# Designing a minibinder for a MerR regulator

The binder covers a patchwork of loops and helices on its target, a DNA-binding MerR transcriptional regulator from Actinomycetes. This surface mixes exposed backbone, a phenylalanine, prolines and charged side chains.

Target sequence: MLIGELAKRTGVSQRSLRYYEQQGLLFAERDVHGYRRYPPDSVRTVARIRALLAAGLSTDVIRDVLPCVVGGDPIEMDLCPDLVRTIRRELAQMDARIGELQCSRSTLAGYLPG

Starting 72-residue minibinder: SEEEEIAREIEALVEDPEERRKMRRRARRLIRFRRRGGRRLSRKEREKLLEQLRYLKKLAKWVARKAREARQ

A model of the two together, with the target as the first chain:
């Protein structure tokens, strides 16, 4: 399908779809006229990308985990060693940021009267 | 097997030795993980493994293209 049809089916802008392709998350082929053509399963791939972005993962991290994603309804992840290692690293980074925010919150709360 | 053949194709797509080693490791770990506990996969499990390897192959092509673009 062309990029316009993919955008309509997924609810994702053409600009975002091109960005996903540039980042190695989404793959298209060029037709004889030079237009991007996306296989039918691209709708599922876009849904996977959106779900992982909504979970707060960067495009670099998403690129690393997409080869381990299976299924389409619902999306499944195989817990292969590389995926487990990646997820654990991301969780540790999230925990560190939560801790920093909690410290900042506590500092601000300490300024309040009462 | 078809899975092992695709893994060799994935490795062969990448010229950079470090990226090639990374791709080889990823492909081998997917196969080993799926075959955990036995040598025979169900039809459904085999189809999932092939889907994963085909996606990894597309990623390897992207890595190879980015490397060629960086040399220009």
């Amino acid at each position: 399908m062309l990029i316009g049809e993919l955008a309509k089916r997924t609810g994702v802008s053409q600009r975002s779809l091109r960005y996903y392709e540039q980042q190695g998350l989404l793959f298209a082929e060029r037709d004889v006229h030079g237009y991007r053509r996306y296989p039918p399963d691209s709708v599922r791939t876009v849904a996977r990308i959106r779900a992982l972005l909504a979970a707060g993962l960067s495009t670099d991290v998403i690129r690393d985990v997409l080869p381990c994603v299976v299924g389409g309804d619902p999306i499944e992840m195989d817990l292969c060693p590389d995926l487990v290692r990646t997820i654990r690293r991301e969780l540790a980074q999230m925990d560190a940021r939560i801790g920093e925010l909690q410290c900042s919150r506590s500092t601000l709360a300490g300024y309040l009267p009462g | 097997s078809e899975e092992e053949e695709i893994a060799r194709e994935i490795e062969a797509l990448v010229e950079d030795p470090e990226e090639r080693r990374k791709m080889r490791r990823r492909a081998r770990r997917l196969i080993r993980f799926r075959r955990r506990g036995g040598r025979r996969l169900s039809r459904k499990e085999r189809e999932k493994l092939l889907e994963q390897l085909r996606y990894l192959k597309k990623l390897a092509k992207w890595v190879a293209r980015k490397a060629r673009e960086a040399r220009q």

All structures and effects of sequence changes came from computational predictions, not measurements.

In the starting model, binder helix 2 lay against target D64 and the stretch from D78 to D82, while helix 3 covered target F27 and P67. Each variant was built on and compared with the best design so far, called the baseline.

## R26Y/K48Y/W62Y

R26Y/K48Y/W62Y was predicted to diminish binding sharply. Binder R26 had hydrogen-bonded to the backbone of target D64, W62 had done so at target Q22, and K48 had only grazed the surface. Tyrosine may have lacked the geometry for those bonds, but the variant could not be placed reliably.

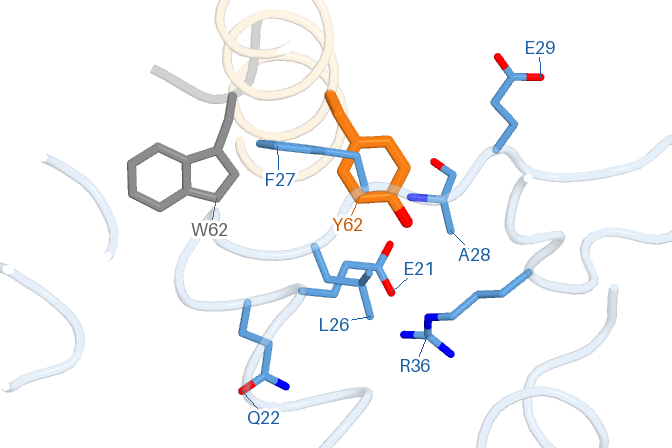
W62Y overlaid on the baseline pose near target Q22 and F27, with the old side chain gray, the new one orange and target residues blue. Dashes in these pictures mark polar contacts in a single prediction; some don't hold up in repeat predictions, and the text doesn't count them.

## E51R/Y55M/L56M

E51R/Y55M/L56M was computed to be highly unfavorable. Binder Y55 and L56 had both rested on target P67, with Y55 also bonding to the target's L25 backbone. No dependable pose emerged, but methionine lacks tyrosine's hydroxyl, and the new arginine may have been repelled by target R44 and R48.

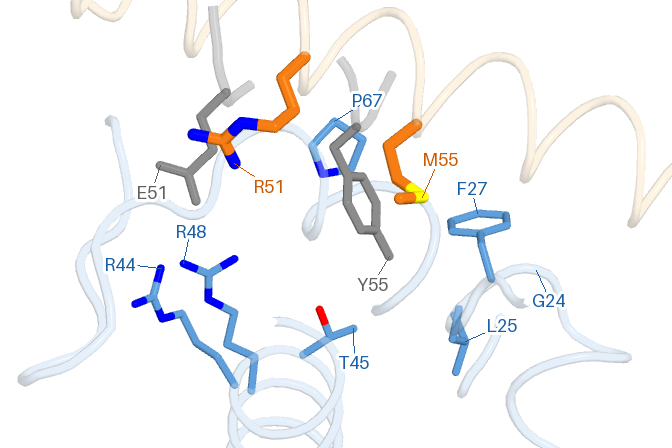
Y55M and E51R overlaid on the baseline pose near target L25, R44, R48 and P67.

## R26I/F33L/W62N

Predicted affinity fell steeply with R26I/F33L/W62N. Binder F33 had covered target D78 through P81, and W62 had spread across target Q23, G24, F27 and R63. Shrinking both rings plausibly removed packing from both helices, although the new arrangement was uncertain.

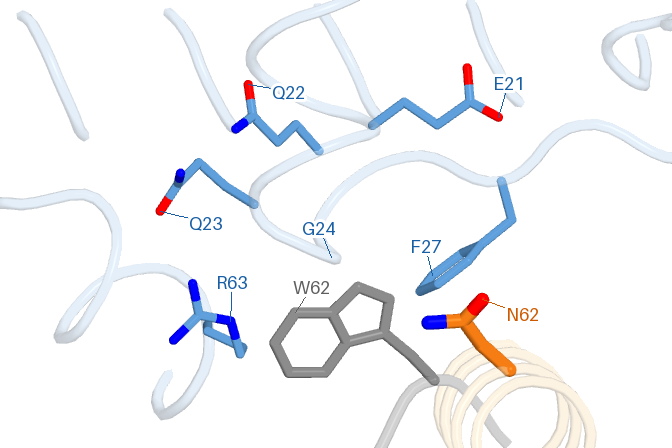
W62N beside target Q22, G24, F27 and R63.

## R34M/L56M/K66F

R34M/L56M/K66F greatly weakened predicted binding. Methionine could not preserve the salt bridge from binder R34 to target D78, and binder L56 had touched target P67, whereas K66 had no steady partner. Without a trustworthy pose, the cause stayed unclear.

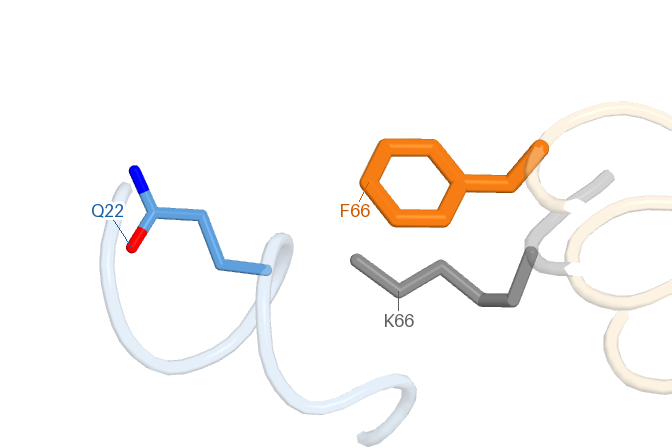
K66F overlaid on the baseline pose near target Q22.

## R29D/F33M/R34K

R29D/F33M/R34K was also computed to be strongly unfavorable. Binder R29 had formed a salt bridge with target D82, so aspartate may have turned attraction into repulsion. The binder's F33 ring disappeared too, and the model settled on no clear placement.

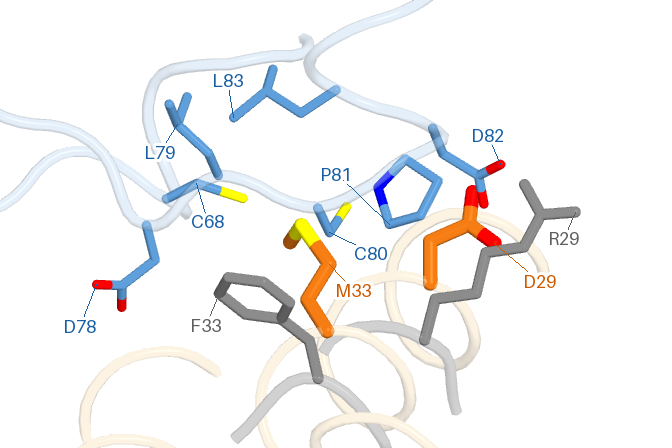
F33M and R29D beside target D78, C80, P81 and D82.

## R26K/R29S/R34H

R26K/R29S/R34H was predicted to boost binding greatly and became the baseline. Binder K26 kept the backbone hydrogen bond to target D64 and added a salt bridge with it. Binder S29 and H34 gave up salt bridges to target D82 and D78 for glancing contacts, but serine also removed a positive charge near target R85. Better charge pairing and less repulsion may have outweighed those losses, though no change was tested alone.

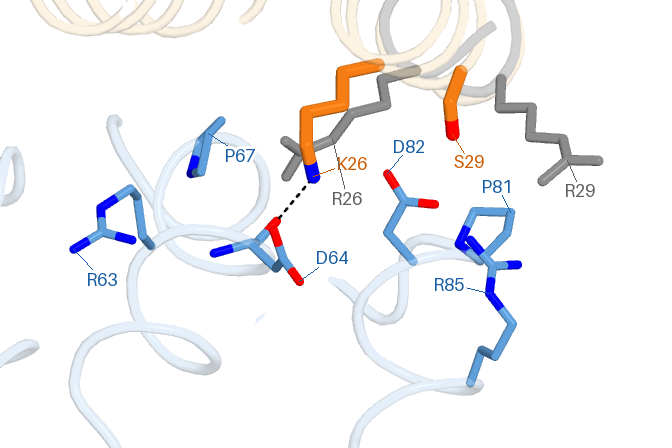
R26K and R29S beside target D64, D82 and R85.

## L30Q/H34D/W62Q

With L30Q/H34D/W62Q, predicted affinity dropped far below the baseline. Binder L30 had leaned on target C68, and W62 on the patch around target G24. The pose became uncertain, perhaps because glutamines replaced this packing poorly and aspartate brought a like charge toward target D78.

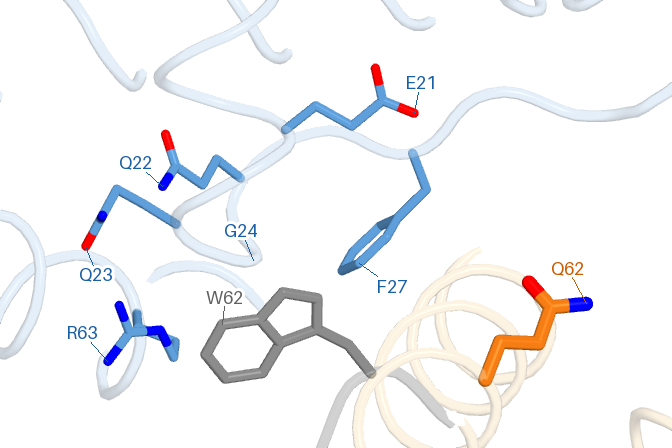
W62Q overlaid on the baseline pose near target Q22, G24 and F27.

## K26R/L59Q

K26R/L59Q left predicted binding essentially unchanged and was not kept. Binder Q59 stayed against target F27 and gained a hydrogen bond to the target's R63 backbone. Binder R26 bonded to the backbone of target R63 and D64 but lacked lysine's salt bridge, so gains and losses may have canceled.

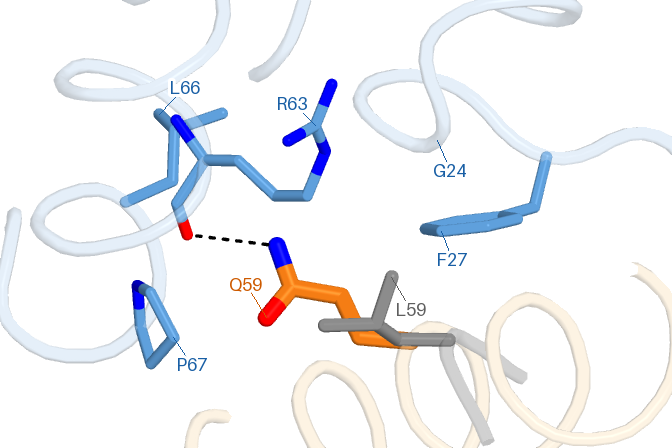
L59Q beside target F27, R63 and P67.

## K26N/S29Y/Y55L

K26N/S29Y/Y55L was predicted to diminish binding severely. Asparagine lacks the charge that paired binder K26 with target D64, and leucine cannot reproduce the bond from binder Y55 to the target's L25 backbone. Either loss, or the added bulk at binder position 29, might explain why no reliable complex emerged.

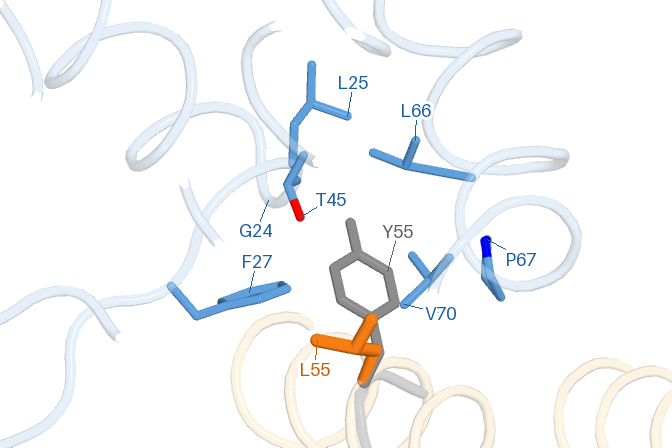
Y55L overlaid on the baseline pose near target L25, F27 and P67.

## L30I/Y55F/K58L

L30I/Y55F/K58L brought a large fall in predicted affinity. Phenylalanine kept the ring of binder Y55 without its hydrogen-bonding hydroxyl, leucine removed the charge pairing binder K58 with target E29, and isoleucine reshaped the side chain facing target C68. The polar contacts may have mattered, but the pose was too uncertain to tell.

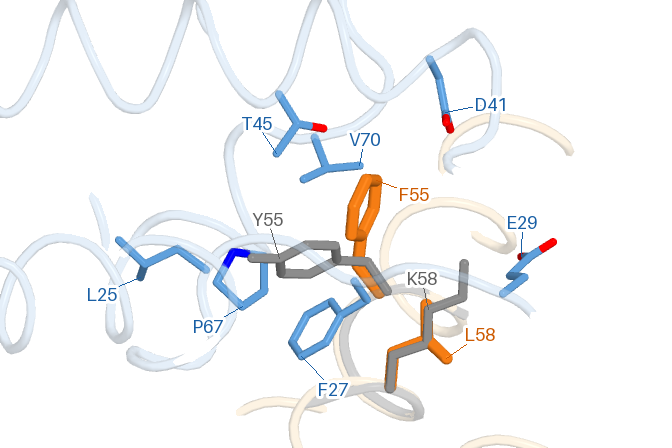
Y55F and K58L overlaid on the baseline pose near target L25, F27 and E29.

## F33M/L56R/K58Q

F33M/L56R/K58Q was computed to be very unfavorable. It put a charge where binder L56 had met the nonpolar ring of target P67, while removing the binder's F33 ring and its partner for target E29. Any of these could have contributed, and the binder's placement was unresolved.

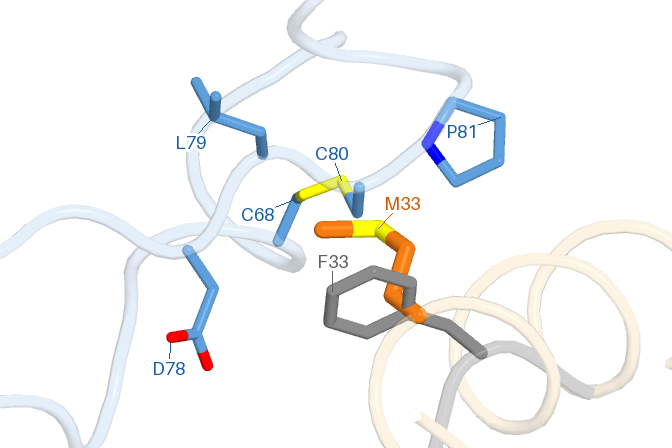
F33M overlaid on the baseline pose near target D78, L79, C80 and P81.

## F33V/K58L

Predicted affinity fell sharply for F33V/K58L. Binder V33 still touched target D78 and C80 but no longer reached L79 or P81. Binder L58 stayed on target F27 without the salt bridge to E29. Being hydrophobic was apparently not enough to replace the lost reach and charge.

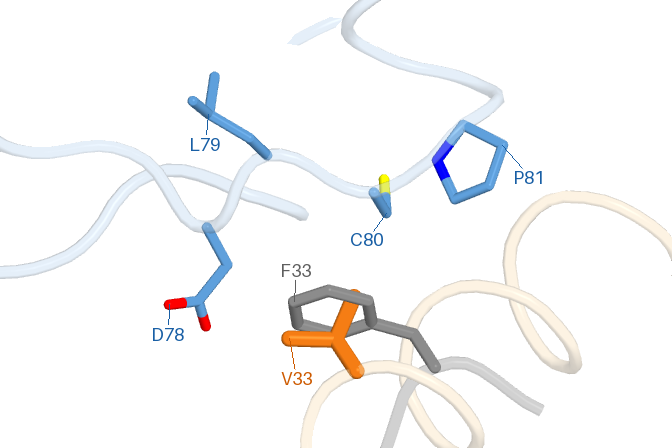
F33V beside target D78, L79, C80 and P81.

## E51D/Y55K/K58H

E51D/Y55K/K58H was predicted to weaken binding greatly. Binder K55 lost tyrosine's backbone bond and packing, and sat near the like charge of target R48. Binder D51 lost contact with target V70 and G71, while H58 kept target F27 but not E29. Lost contacts and new repulsion probably acted together.

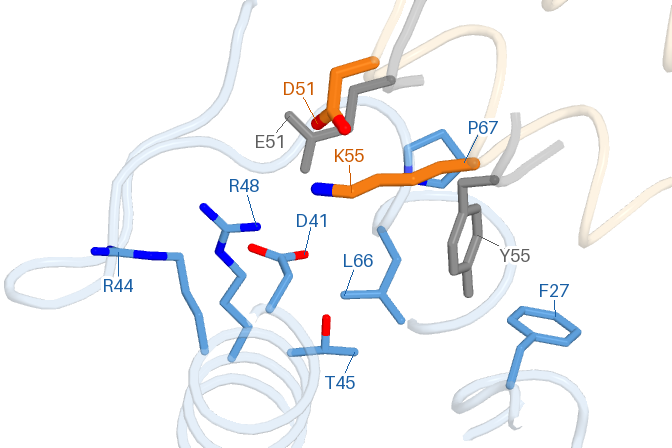
Y55K and E51D beside target F27, D41, R48 and P67.

## L30R/F33V/H34D

L30R/F33V/H34D carried a heavy penalty in computed affinity. Binder L30 and F33 had offered nonpolar surfaces to target C68 and the loop around C80. An arginine and a short valine may have fitted poorly there, with aspartate repelling target D78, though no firm pose confirmed this.

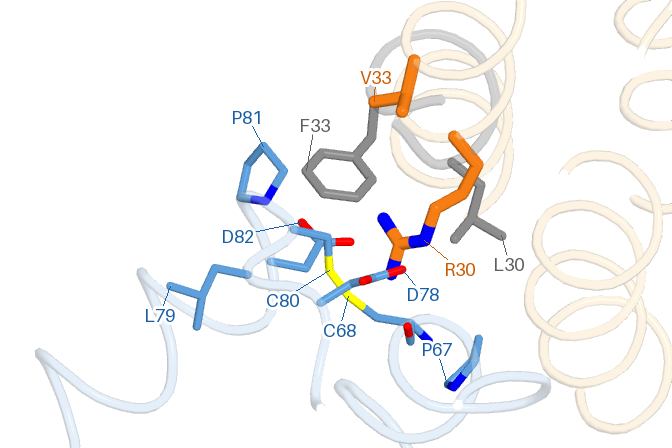
F33V and L30R overlaid on the baseline pose near target C68, D78 and C80.

## Y55M/L59E/W62L

Y55M/L59E/W62L was computed to be deeply unfavorable. All three original binder residues had gathered around target F27. Removing the rings and adding a charge likely dismantled this cluster, and the model could not position the binder with confidence.

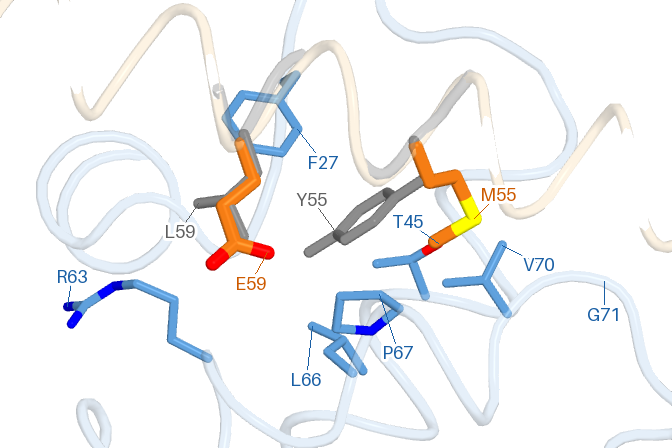
Y55M and L59E overlaid on the baseline pose near target F27, R63 and P67.

## K48R/L59Q

Predicted affinity rose with K48R/L59Q, which became the baseline. Binder R48 kept the salt bridge to target D78 and shifted from target G71 and G72 onto V70. Binder Q59 again bonded to the target's R63 backbone, while touching F27 and P67. Elsewhere, binder R25 and S29 engaged target D82, although K26 lost its backbone bond. Since L59Q had also appeared in a neutral variant, the gain could not be assigned to it alone.

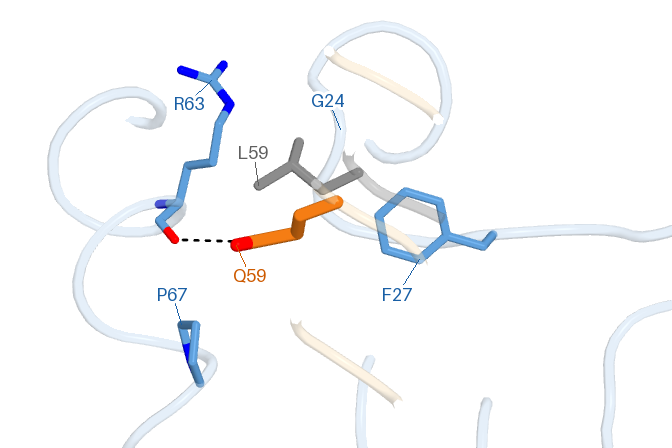
L59Q beside target G24, F27, R63 and P67.

## E5R/L30V/F33Y

E5R/L30V/F33Y was computed to be favorable and was carried forward. Binder Y33 preserved the ring's contact with target D78, L79 and C80 and added a hydrogen bond to D78. That is a plausible source of the gain, though it was not isolated. Binder V30 made lighter contact than leucine had, and R5 had no steady target partner.

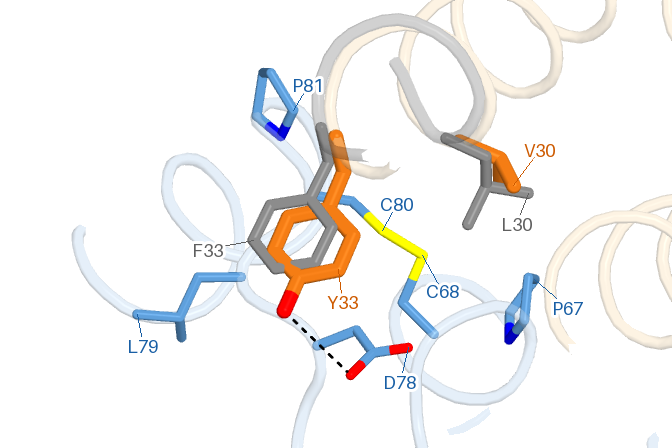
F33Y and L30V beside target C68, D78, L79 and C80.

## S29R/Y33R/V63L

S29R/Y33R/V63L was predicted to diminish binding drastically. Binder R33 touched only target D78, without tyrosine's hydrogen bond. Binder R29 paired with target D82 but approached target R85, while binder R25 and R48 lost their salt bridges. The new arginines apparently disrupted more than they added; binder L63 made no steady contact.

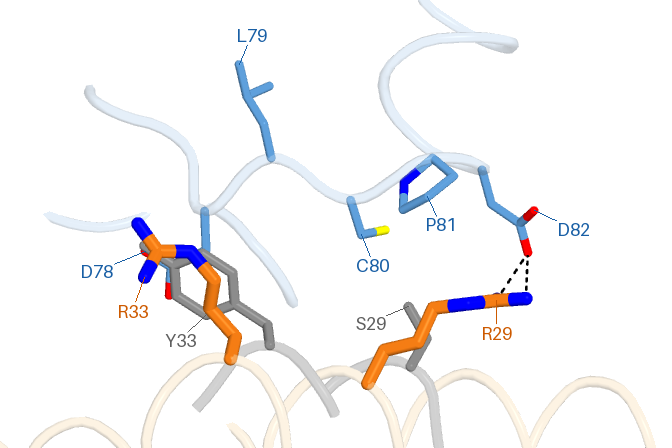
Y33R and S29R beside target D78, C80 and D82.

## Y55I/K58V

Y55I/K58V lowered predicted affinity by a wide margin. Binder I55 retained target L66 and P67 but lost F27 and the L25 backbone bond. Binder V58 touched target F27 but could not pair with E29. New salt bridges elsewhere seemingly failed to compensate for these shorter side chains.

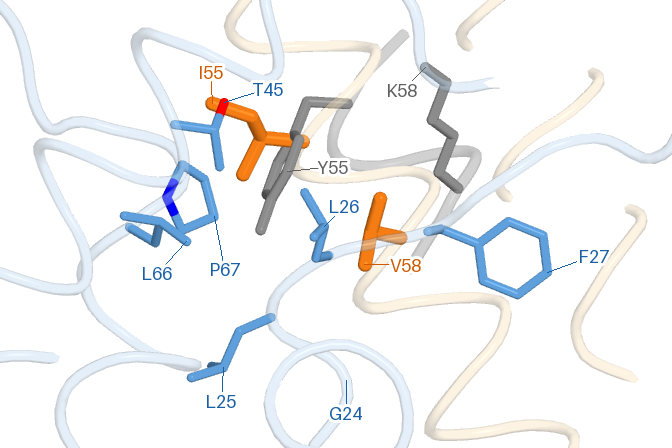
Y55I and K58V beside target L25, F27, L66 and P67.

## The final design

The best design came from the E5R/L30V/F33Y variant and also carried R26K/R29S/R34H and K48R/L59Q. Its interface was modelled confidently, and its predicted binding was far stronger than at the start.

Final sequence: SEEERIAREIEALVEDPEERRKMRRKARSVIRYHRRGGRRLSRKERERLLEQLRYLKKQAKWVARKAREARQ

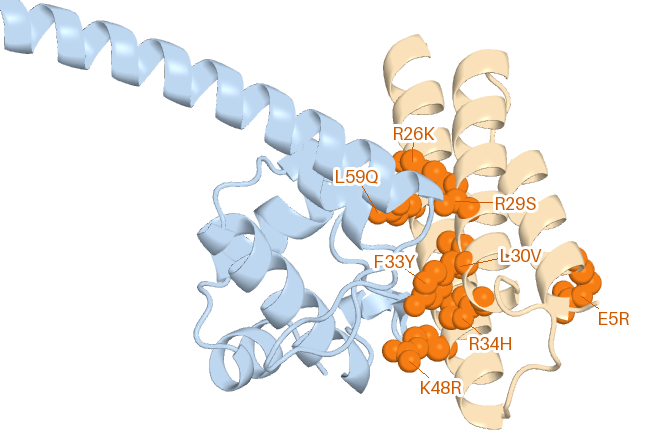
The final complex, with the target pale blue, the binder pale orange and side chains that differ from the start shown as orange spheres.

## What this target wants

The predictions favor side chains that combine packing with a hydrogen bond. On binder helix 3, Y55, Q59 and W62 surrounded target F27 while bonding to the target backbone at L25, R63 and Q22, respectively. Leucine also served at position 59, and binder L56 supplied a nonpolar partner for target P67. On helix 2, position 33 did best with an aromatic ring against target D78 to C80, with tyrosine adding a hydrogen bond.

Around this core, the predictions favor positive binder residues facing target acids: R25 with D82, K26 with D64, R48 with D78 and K58 with E29. Small, polar S29 suited the binder's approach to target D82 and R85, and binder Q52 offered another hydrogen bond to target D78.

Because changes always came in groups, lessons about single positions remain inferences. Still, the predictions argue against replacing binder Y55, L56, K58 or W62, removing the ring at position 33, or placing acids opposite target D78 and D82.